Engineer: The target is a DUF6922 domain-containing protein from the Microgenomates group: MSIPKFLQTYLASYDLSKMDIQRDKDIIITEILNKGDGKALDWLVKSYKRNEIKEIVSKPVRGSWMRSVLDYWIKVFDLDIPKLVYNKSIINLNPY

The starting binder is a nanobody: EVQLVESGGGLVQAGGSLRLSCVASGIKNKDSMIAWYRQPPGNERDWVATIRLGRATYADSVKGRFTVSRDNAKNTLYLQMNSLEPEDTATYYCWDLANFIWGQGTLVTVSS

Folding the sequences together gives this model.
Amino acid sequence: MSIPKFLQTYLASYDLSKMDIQRDKDIIITEILNKGDGKALDWLVKSYKRNEIKEIVSKPVRGSWMRSVLDYWIKVFDLDIPKLVYNKSIINLNPY
Amino acid sequence: EVQLVESGGGLVQAGGSLRLSCVASGIKNKDSMIAWYRQPPGNERDWVATIRLGRATYADSVKGRFTVSRDNAKNTLYLQMNSLEPEDTATYYCWDLANFIWGQGTLVTVSS
Repeated sequence: MSIPKFLQTYLASYDLSKMDIQRDKDIIITEILNKGDGKALDWLVKSYKRNEIKEIVSKPVRGSWMRSVLDYWIKVFDLDIPKLVYNKSIINLNPY
Repeated sequence: EVQLVESGGGLVQAGGSLRLSCVASGIKNKDSMIAWYRQPPGNERDWVATIRLGRATYADSVKGRFTVSRDNAKNTLYLQMNSLEPEDTATYYCWDLANFIWGQGTLVTVSS
């Protein structure tokens, strides 16, 4: 299944032609939950089950999350994420 | 438990205005991602607007005519619909993206 072209905006550093919905769902779900507009979010919930989205949030991708967004979804899914995993998932704006 | 109840639908003449309400109960986070969708008769459900982290986005077909707003004190999302056209005739739904819950819908009919 191909990734719709309109999602390129949210997956700016990726070549959509080389992505797979199932293989790359960690990245796709993470980026859309963080940055997606209503159209992107509509596609997301039609493409993945709630439990798949919950699983990605429960094991948040390193360095990929805005804090406010991750905090929101943790509350929604009632998750308990280890503090080290949580801290490492937050986008680090201080590269040095 | 989360519940969404839409209201404010009805019959309106073309060019008119209507304000829909979506009352949410059981939501734990005031910044929840809630969206408006609509289903025209005999057609698929279409995305209309989303409010996310205080920012609104709109489908091209309603941009400039519809405005979404939120009253956190009342747990209510509003859809202000201006310059209504017959093509806006649909059952309008609110949807809570966080809990994957739909409301029951409210019918809007726009007559010429």

Where do they meet?

Analyst: On a mostly helical surface, where the target's Leu41, Val45, Tyr72 and Trp73 lie among charged residues such as Asp37, Asp42 and Arg50. Numbering is sequential along each chain rather than by an antibody scheme. All structures and binding effects here are computed, not measured.

Engineer: Would Ser32 to Asp in the binder's CDR1, with Ala98 to Asn in CDR3, disrupt binding?

Analyst: Yes, predicted binding weakens. Ser32 rests on the target's Tyr72, and Ala98 on Tyr72 and Val76. The variant has no reliable pose, so contacts cannot explain the loss or assign it to either mutation.

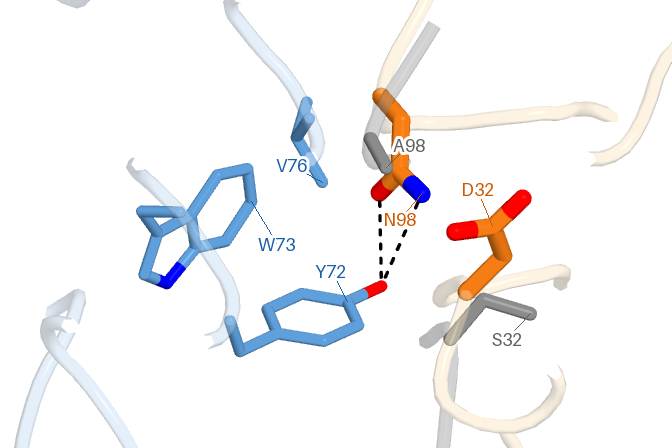
Ser32 to Asp and Ala98 to Asn by target Tyr72, Trp73 and Val76, with old side chains gray, new ones orange and target residues blue. Throughout, dashed lines are the polar contacts of just the one model drawn; only those that persist from model to model count as bonds in the text.

Engineer: Does Leu97 to Ile in CDR3 gain or lose affinity?

Analyst: Neither; predicted affinity is about unchanged. Leucine sits against the target's Leu41, while isoleucine only grazes Val45 and Arg50. That packing seems dispensable here. The starting design remains the current lead.

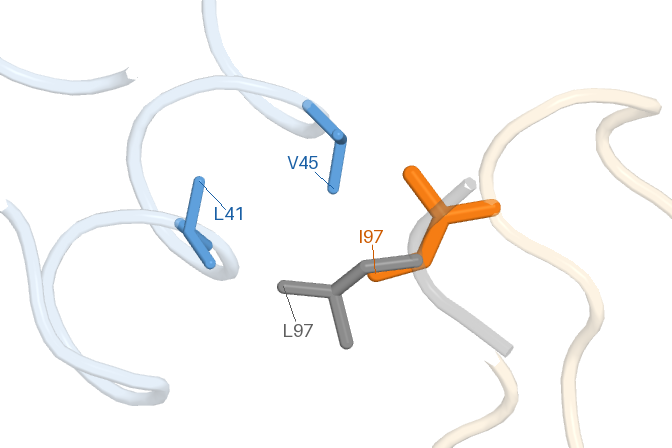
Leu97 to Ile near target Leu41 and Val45.

Engineer: Imagine changing only Met33 to Tyr in CDR1. How would affinity compare?

Analyst: Comparable, as modelled. Both residues contact the target's Leu41, Tyr72 and Trp73 and form a backbone hydrogen bond to Tyr72. The ring adds no new partner, and Met33 stays.

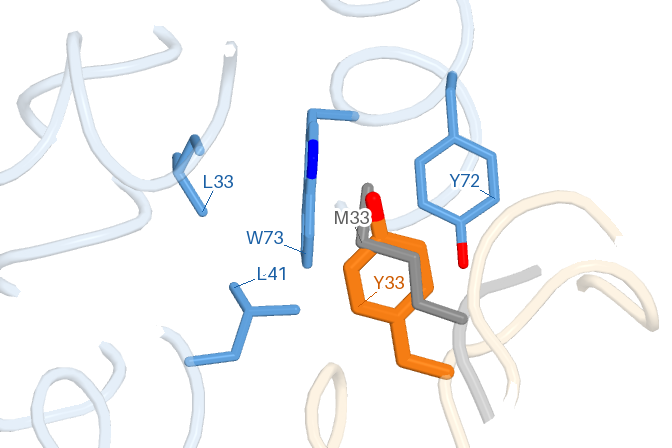
Met33 to Tyr near target Leu41, Tyr72 and Trp73.

Engineer: Verdict on Asn29 to Asp with Asp31 to Gly, both in CDR1?

Analyst: Predicted neutral, and neither is kept. Position 29 trades the target's Tyr72 for Lys75, a plausible neighbor for an acid, while position 31 brushes Tyr72 either way.

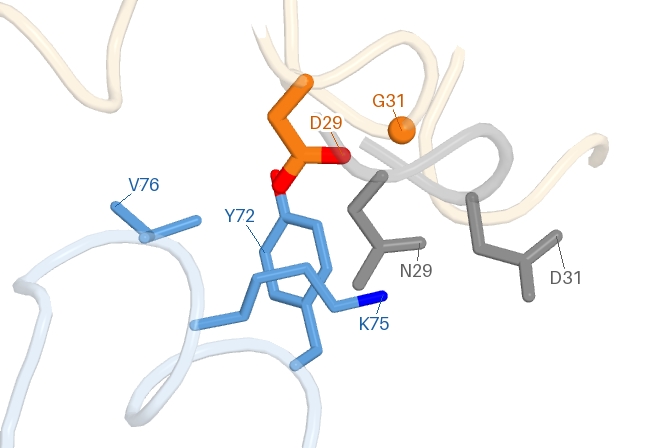
Asn29 to Asp and Asp31 to Gly near target Tyr72, Lys75 and Val76.

Engineer: Would Ser32 to Pro on its own disrupt binding?

Analyst: No, predicted binding improves, and this becomes the current lead. Contact with the target's Tyr72 actually loosens, so packing does not explain the gain. Proline restricts the backbone and may favor a useful loop shape.

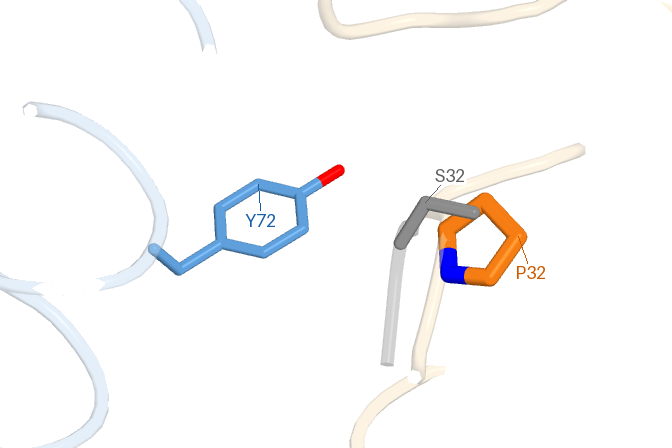
Ser32 to Pro beside target Tyr72.

Engineer: Tell me whether Arg52 to Tyr in CDR2 gains or loses affinity.

Analyst: It gains a great deal of predicted affinity and is carried forward. Arginine hydrogen-bonds to the backbone of the target's Leu33 and Gly36. Tyrosine keeps the Leu33 bond, adds one to Trp73, and nestles against Leu33, Leu41 and Trp73. An aromatic ring probably suits this hydrophobic patch better than a charged chain. The binder's Asp31 also gains a backbone hydrogen bond to the target's Tyr72, while Met33 stops packing there.

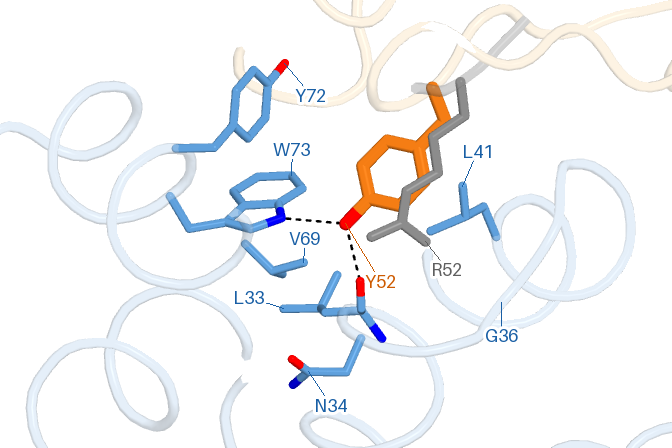
Arg52 to Tyr among target Leu33, Gly36, Leu41 and Trp73.

Engineer: Suppose a variant differs from the current lead only by Leu53 to Gly, next door. How does it compare?

Analyst: Its predicted affinity is far lower, so Leu53 stays. Leucine covers the target's Val69 and Tyr72, whereas glycine makes no lasting contact, and the binder's Asp31 loses its backbone bond to Tyr72. In this design, nothing appears to compensate.

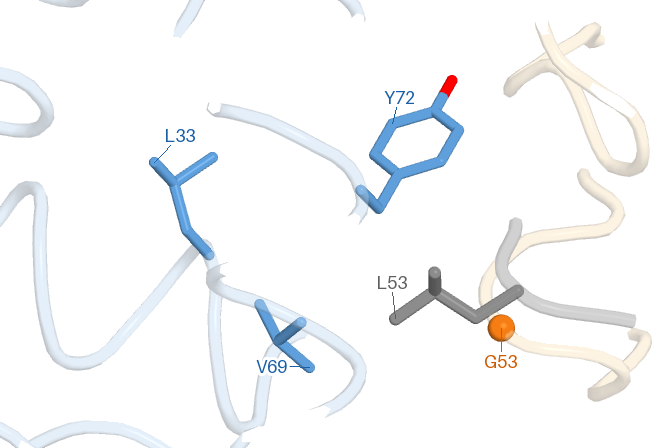
Leu53 to Gly near target Val69 and Tyr72.

Engineer: Your verdict on Arg55 to Asp in CDR2?

Analyst: Neutral in the prediction, and not adopted. Arginine hydrogen-bonds to the backbone of the target's Gly36, while aspartate makes no consistent contact. That bond seems to contribute little, perhaps because water can replace it.

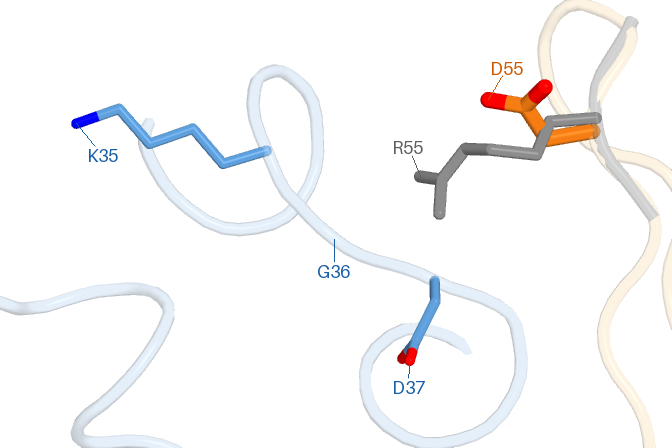
Arg55 to Asp near target Lys35, Gly36 and Asp37.

Engineer: Would Met33 to Ala with Leu97 to Phe disrupt binding?

Analyst: No, the pair enhances predicted binding, and both join the current lead. Ala33 gives up packing on the target's Trp73 but keeps the bond to Tyr72, which uses the binder's backbone. Position 97 shifts from the target's Val45 and Trp73 to Leu41 and Val45. Shrinking one side chain may make room for the other, but neither can be credited alone.

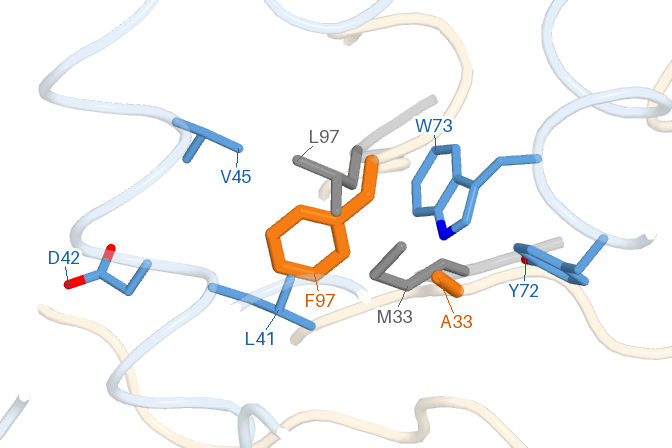
Met33 to Ala and Leu97 to Phe near target Leu41, Val45, Tyr72 and Trp73.

Engineer: In that background, does Leu53 to Gly gain or lose affinity?

Analyst: Neither, by the prediction, and Leu53 is retained. Glycine now replaces packing on the target's Tyr72 with a backbone hydrogen bond. The binder's Asn29, Asp31 and Ala33 pick up the target's Lys75, Tyr72 and Trp73, respectively. Meanwhile, binder Thr50 leaves target Gly38, and Tyr52 loses its bonds to Leu33 and Trp73. This rearrangement may explain why a previously costly mutation is tolerated.

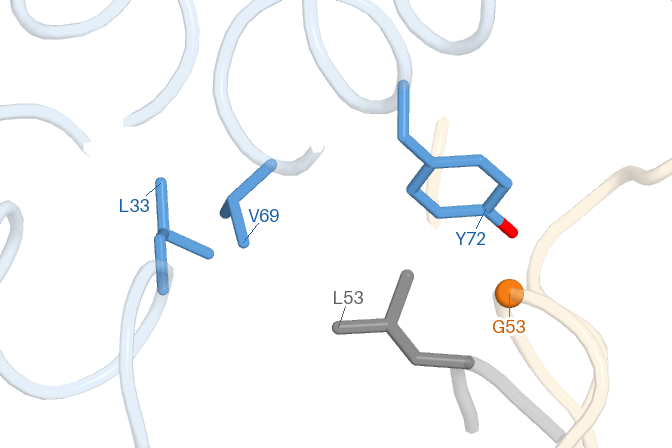
Leu53 to Gly beside target Leu33, Val69 and Tyr72.

Engineer: Picture the current lead with Asp31 to Asn and, in CDR3, Phe100 to Leu. How would affinity compare?

Analyst: Much lower, as computed, so both are dropped. Phe100 spans the target's Val45, Lys49, Arg50 and Ile53, but leucine reaches only Arg50. Asn31 loses the backbone bond to the target's Tyr72. Either loss could matter, and new contacts elsewhere do not appear to offset them.

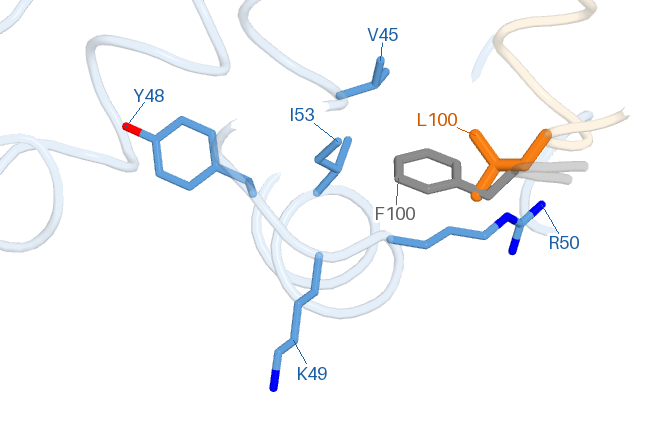
Phe100 to Leu near target Val45, Lys49, Arg50 and Ile53.

Engineer: Verdict on Pro32 to Trp with Phe97 to Arg?

Analyst: Computed as neutral, so the current lead stands. Trp32 finds no stable contact. Arg97 abandons the target's Leu41 and Val45 to lie against Tyr72 and Val76, hydrogen-bonding to Tyr72, while the binder's Ala33 loses its own bond there. Gains and losses may cancel.

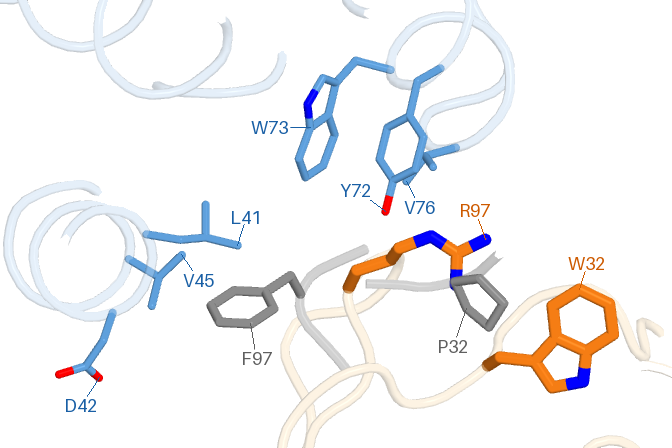
Pro32 to Trp and Phe97 to Arg near target Leu41, Val45, Tyr72 and Val76.

Engineer: Would Phe97 to Trp disrupt binding?

Analyst: Yes, modelled binding is weaker, and Phe97 stays. Tryptophan adds the target's Leu44 and Trp73 to Leu41 and Val45, but the binder's Phe100 loses the target's Lys49. The Arg97 variant loses that too without an overall penalty, so the contacts leave this unexplained. The bulky, rigid ring may simply fit less well.

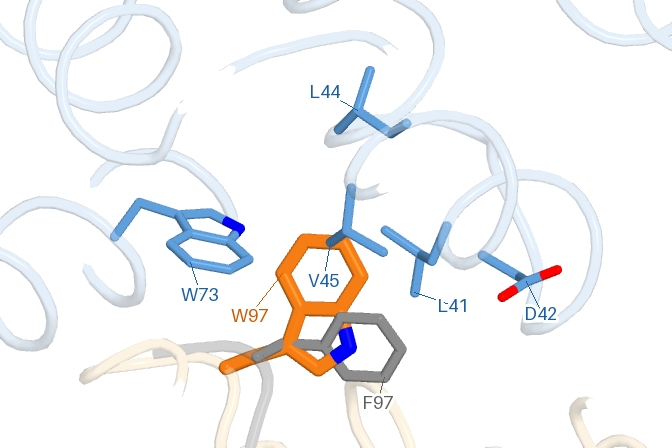
Phe97 to Trp among target Leu41, Leu44, Val45 and Trp73.

Engineer: Tell me whether Asn29 to Ser with Leu53 to Gly gains or loses affinity.

Analyst: Neither; expected affinity holds level, and the pair is set aside. Position 29 only skims the target either way. Gly53 again bonds through its backbone to the target's Tyr72, with much the same rearrangement. A new salt bridge from binder Lys28 to target Asp78 brings no evident net benefit.

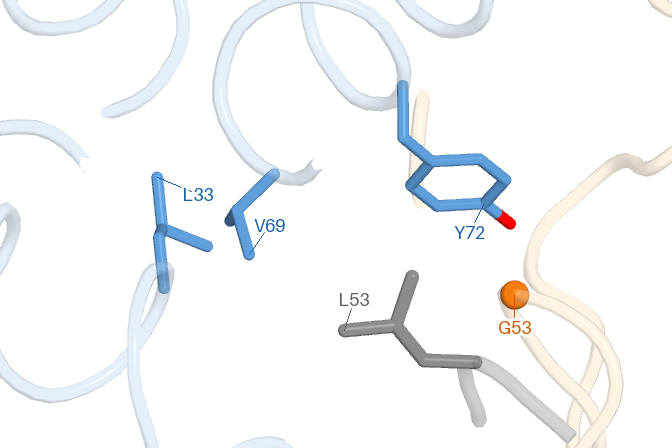
Leu53 to Gly shown with target Leu33, Val69 and Tyr72.

Engineer: Imagine Phe100 to His as the only mutation. How would affinity compare?

Analyst: Lower in the model, so Phe100 remains. Like leucine, histidine keeps the target's Arg50 but loses Val45, Lys49 and Ile53. This trial isolates the position, suggesting that a broad, nonpolar ring best covers those aliphatic residues and the carbon stems of the basic ones.

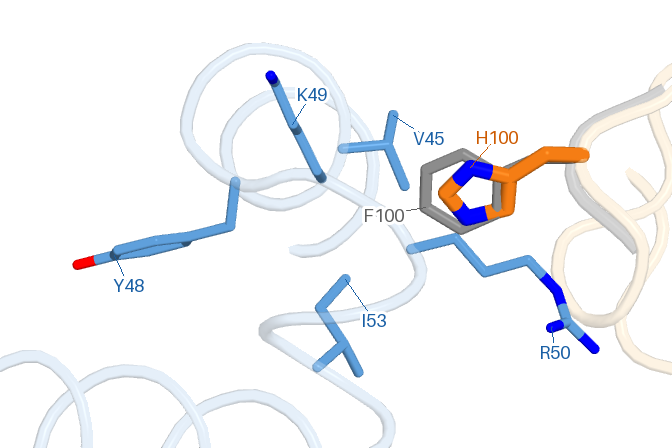
Phe100 to His near target Val45, Lys49, Arg50 and Ile53.

Engineer: Verdict on Thr57 to Asp in CDR2 with Asn99 to Ser in CDR3?

Analyst: Predicted beneficial, and both enter the current lead. Asp57 preserves threonine's contact with the target's Asp37 and its hydrogen bond to the Gly38 backbone, and adds packing on Gly38. A carboxylate can suit the exposed amides at a helix's start. Position 99 just brushes the target's Arg50 either way. The binder's Tyr52 also swaps its bonds to the target's Leu33 and Trp73 for one to Gly36. Neither mutation is tested separately, so credit is uncertain.

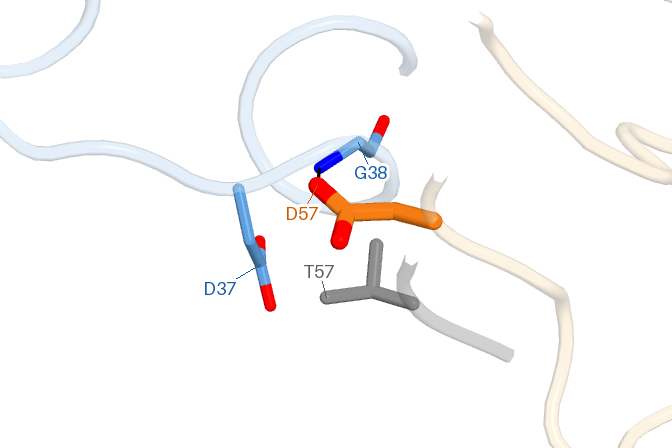
Thr57 to Asp beside target Asp37 and Gly38.

Engineer: Would Tyr52 to Phe with Phe97 to Leu disrupt binding?

Analyst: No, predicted binding looks undisturbed, and the current lead is unchanged. Phe52 loses the bond to the target's Gly36 but still contacts Asp37, Leu41, Tyr72 and Trp73, suggesting the ring matters more than the hydroxyl. Leu97 lets go of the target's Leu41 while holding Val45, Trp73 and Phe77.

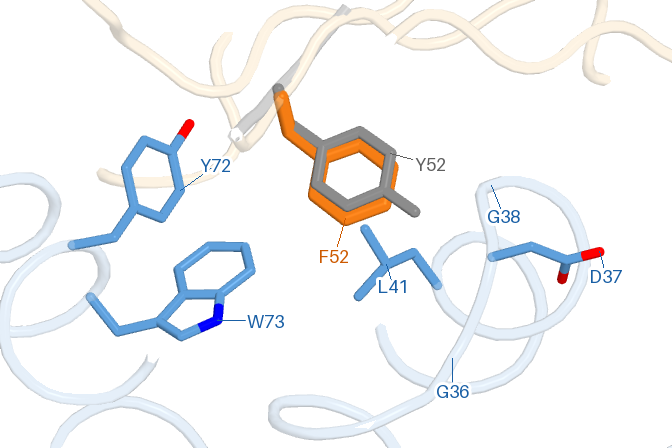
Tyr52 to Phe among target Gly36, Asp37, Leu41, Tyr72 and Trp73.

Engineer: Does Tyr52 to Ser with Phe100 to Leu gain or lose affinity?

Analyst: It loses predicted affinity heavily, and neither is kept. Ser52 retains only the target's Tyr72, and Leu100 only Arg50. Removing both rings strips away much of the packing, though their shares of the loss cannot be separated.

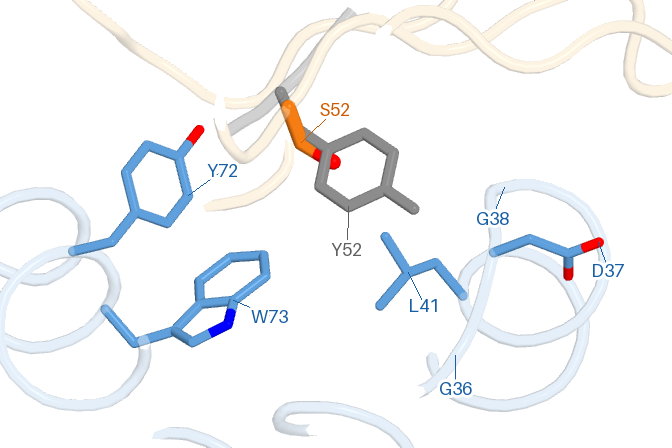
Tyr52 to Ser near target Gly36, Asp37, Leu41, Tyr72 and Trp73.

Engineer: Which design is best overall?

Analyst: The one carrying Pro32, Ala33, Tyr52, Asp57, Phe97 and Ser99. It is predicted to bind far better than the starting design, with a confidently modelled interface.

Its sequence is: EVQLVESGGGLVQAGGSLRLSCVASGIKNKDPAIAWYRQPPGNERDWVATIYLGRADYADSVKGRFTVSRDNAKNTLYLQMNSLEPEDTATYYCWDFASFIWGQGTLVTVSS

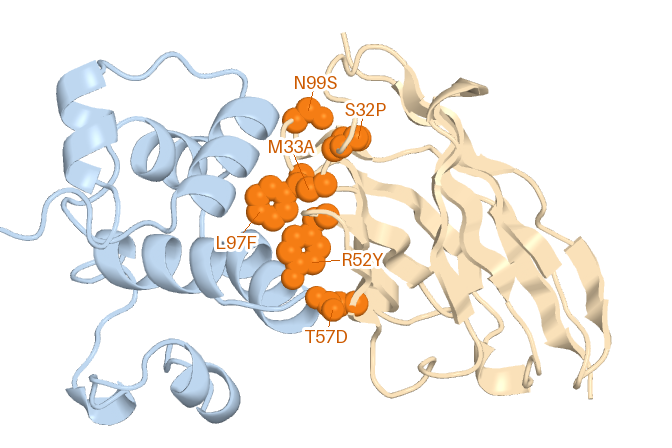
The final complex, with the target pale blue, the binder pale orange and side chains that differ from the start as orange spheres.

Engineer: So what does this target want from a binder?

Analyst: The predictions favor an aromatic ring at binder position 52, against the target's Leu41, Tyr72 and Trp73, and phenylalanine at 100, across Val45, Lys49 and Arg50. Between them, phenylalanine or leucine at 97 covers the target's Val45 and Trp73. Leucine is the safer choice at 53, since glycine's cost depends on the background.

They also favor Pro32, Ala33 alongside Phe97, and Asp57 alongside Ser99. In the final model, the backbones of binder residues 31, 33 and 53 hydrogen-bond to the target's Tyr72, while framework Tyr37 and Trp47 meet its Asp42.

They argue against tryptophan at 97, histidine at 100, Leu100 paired with Ser52 or Asn31, and Asp32 paired with Asn98.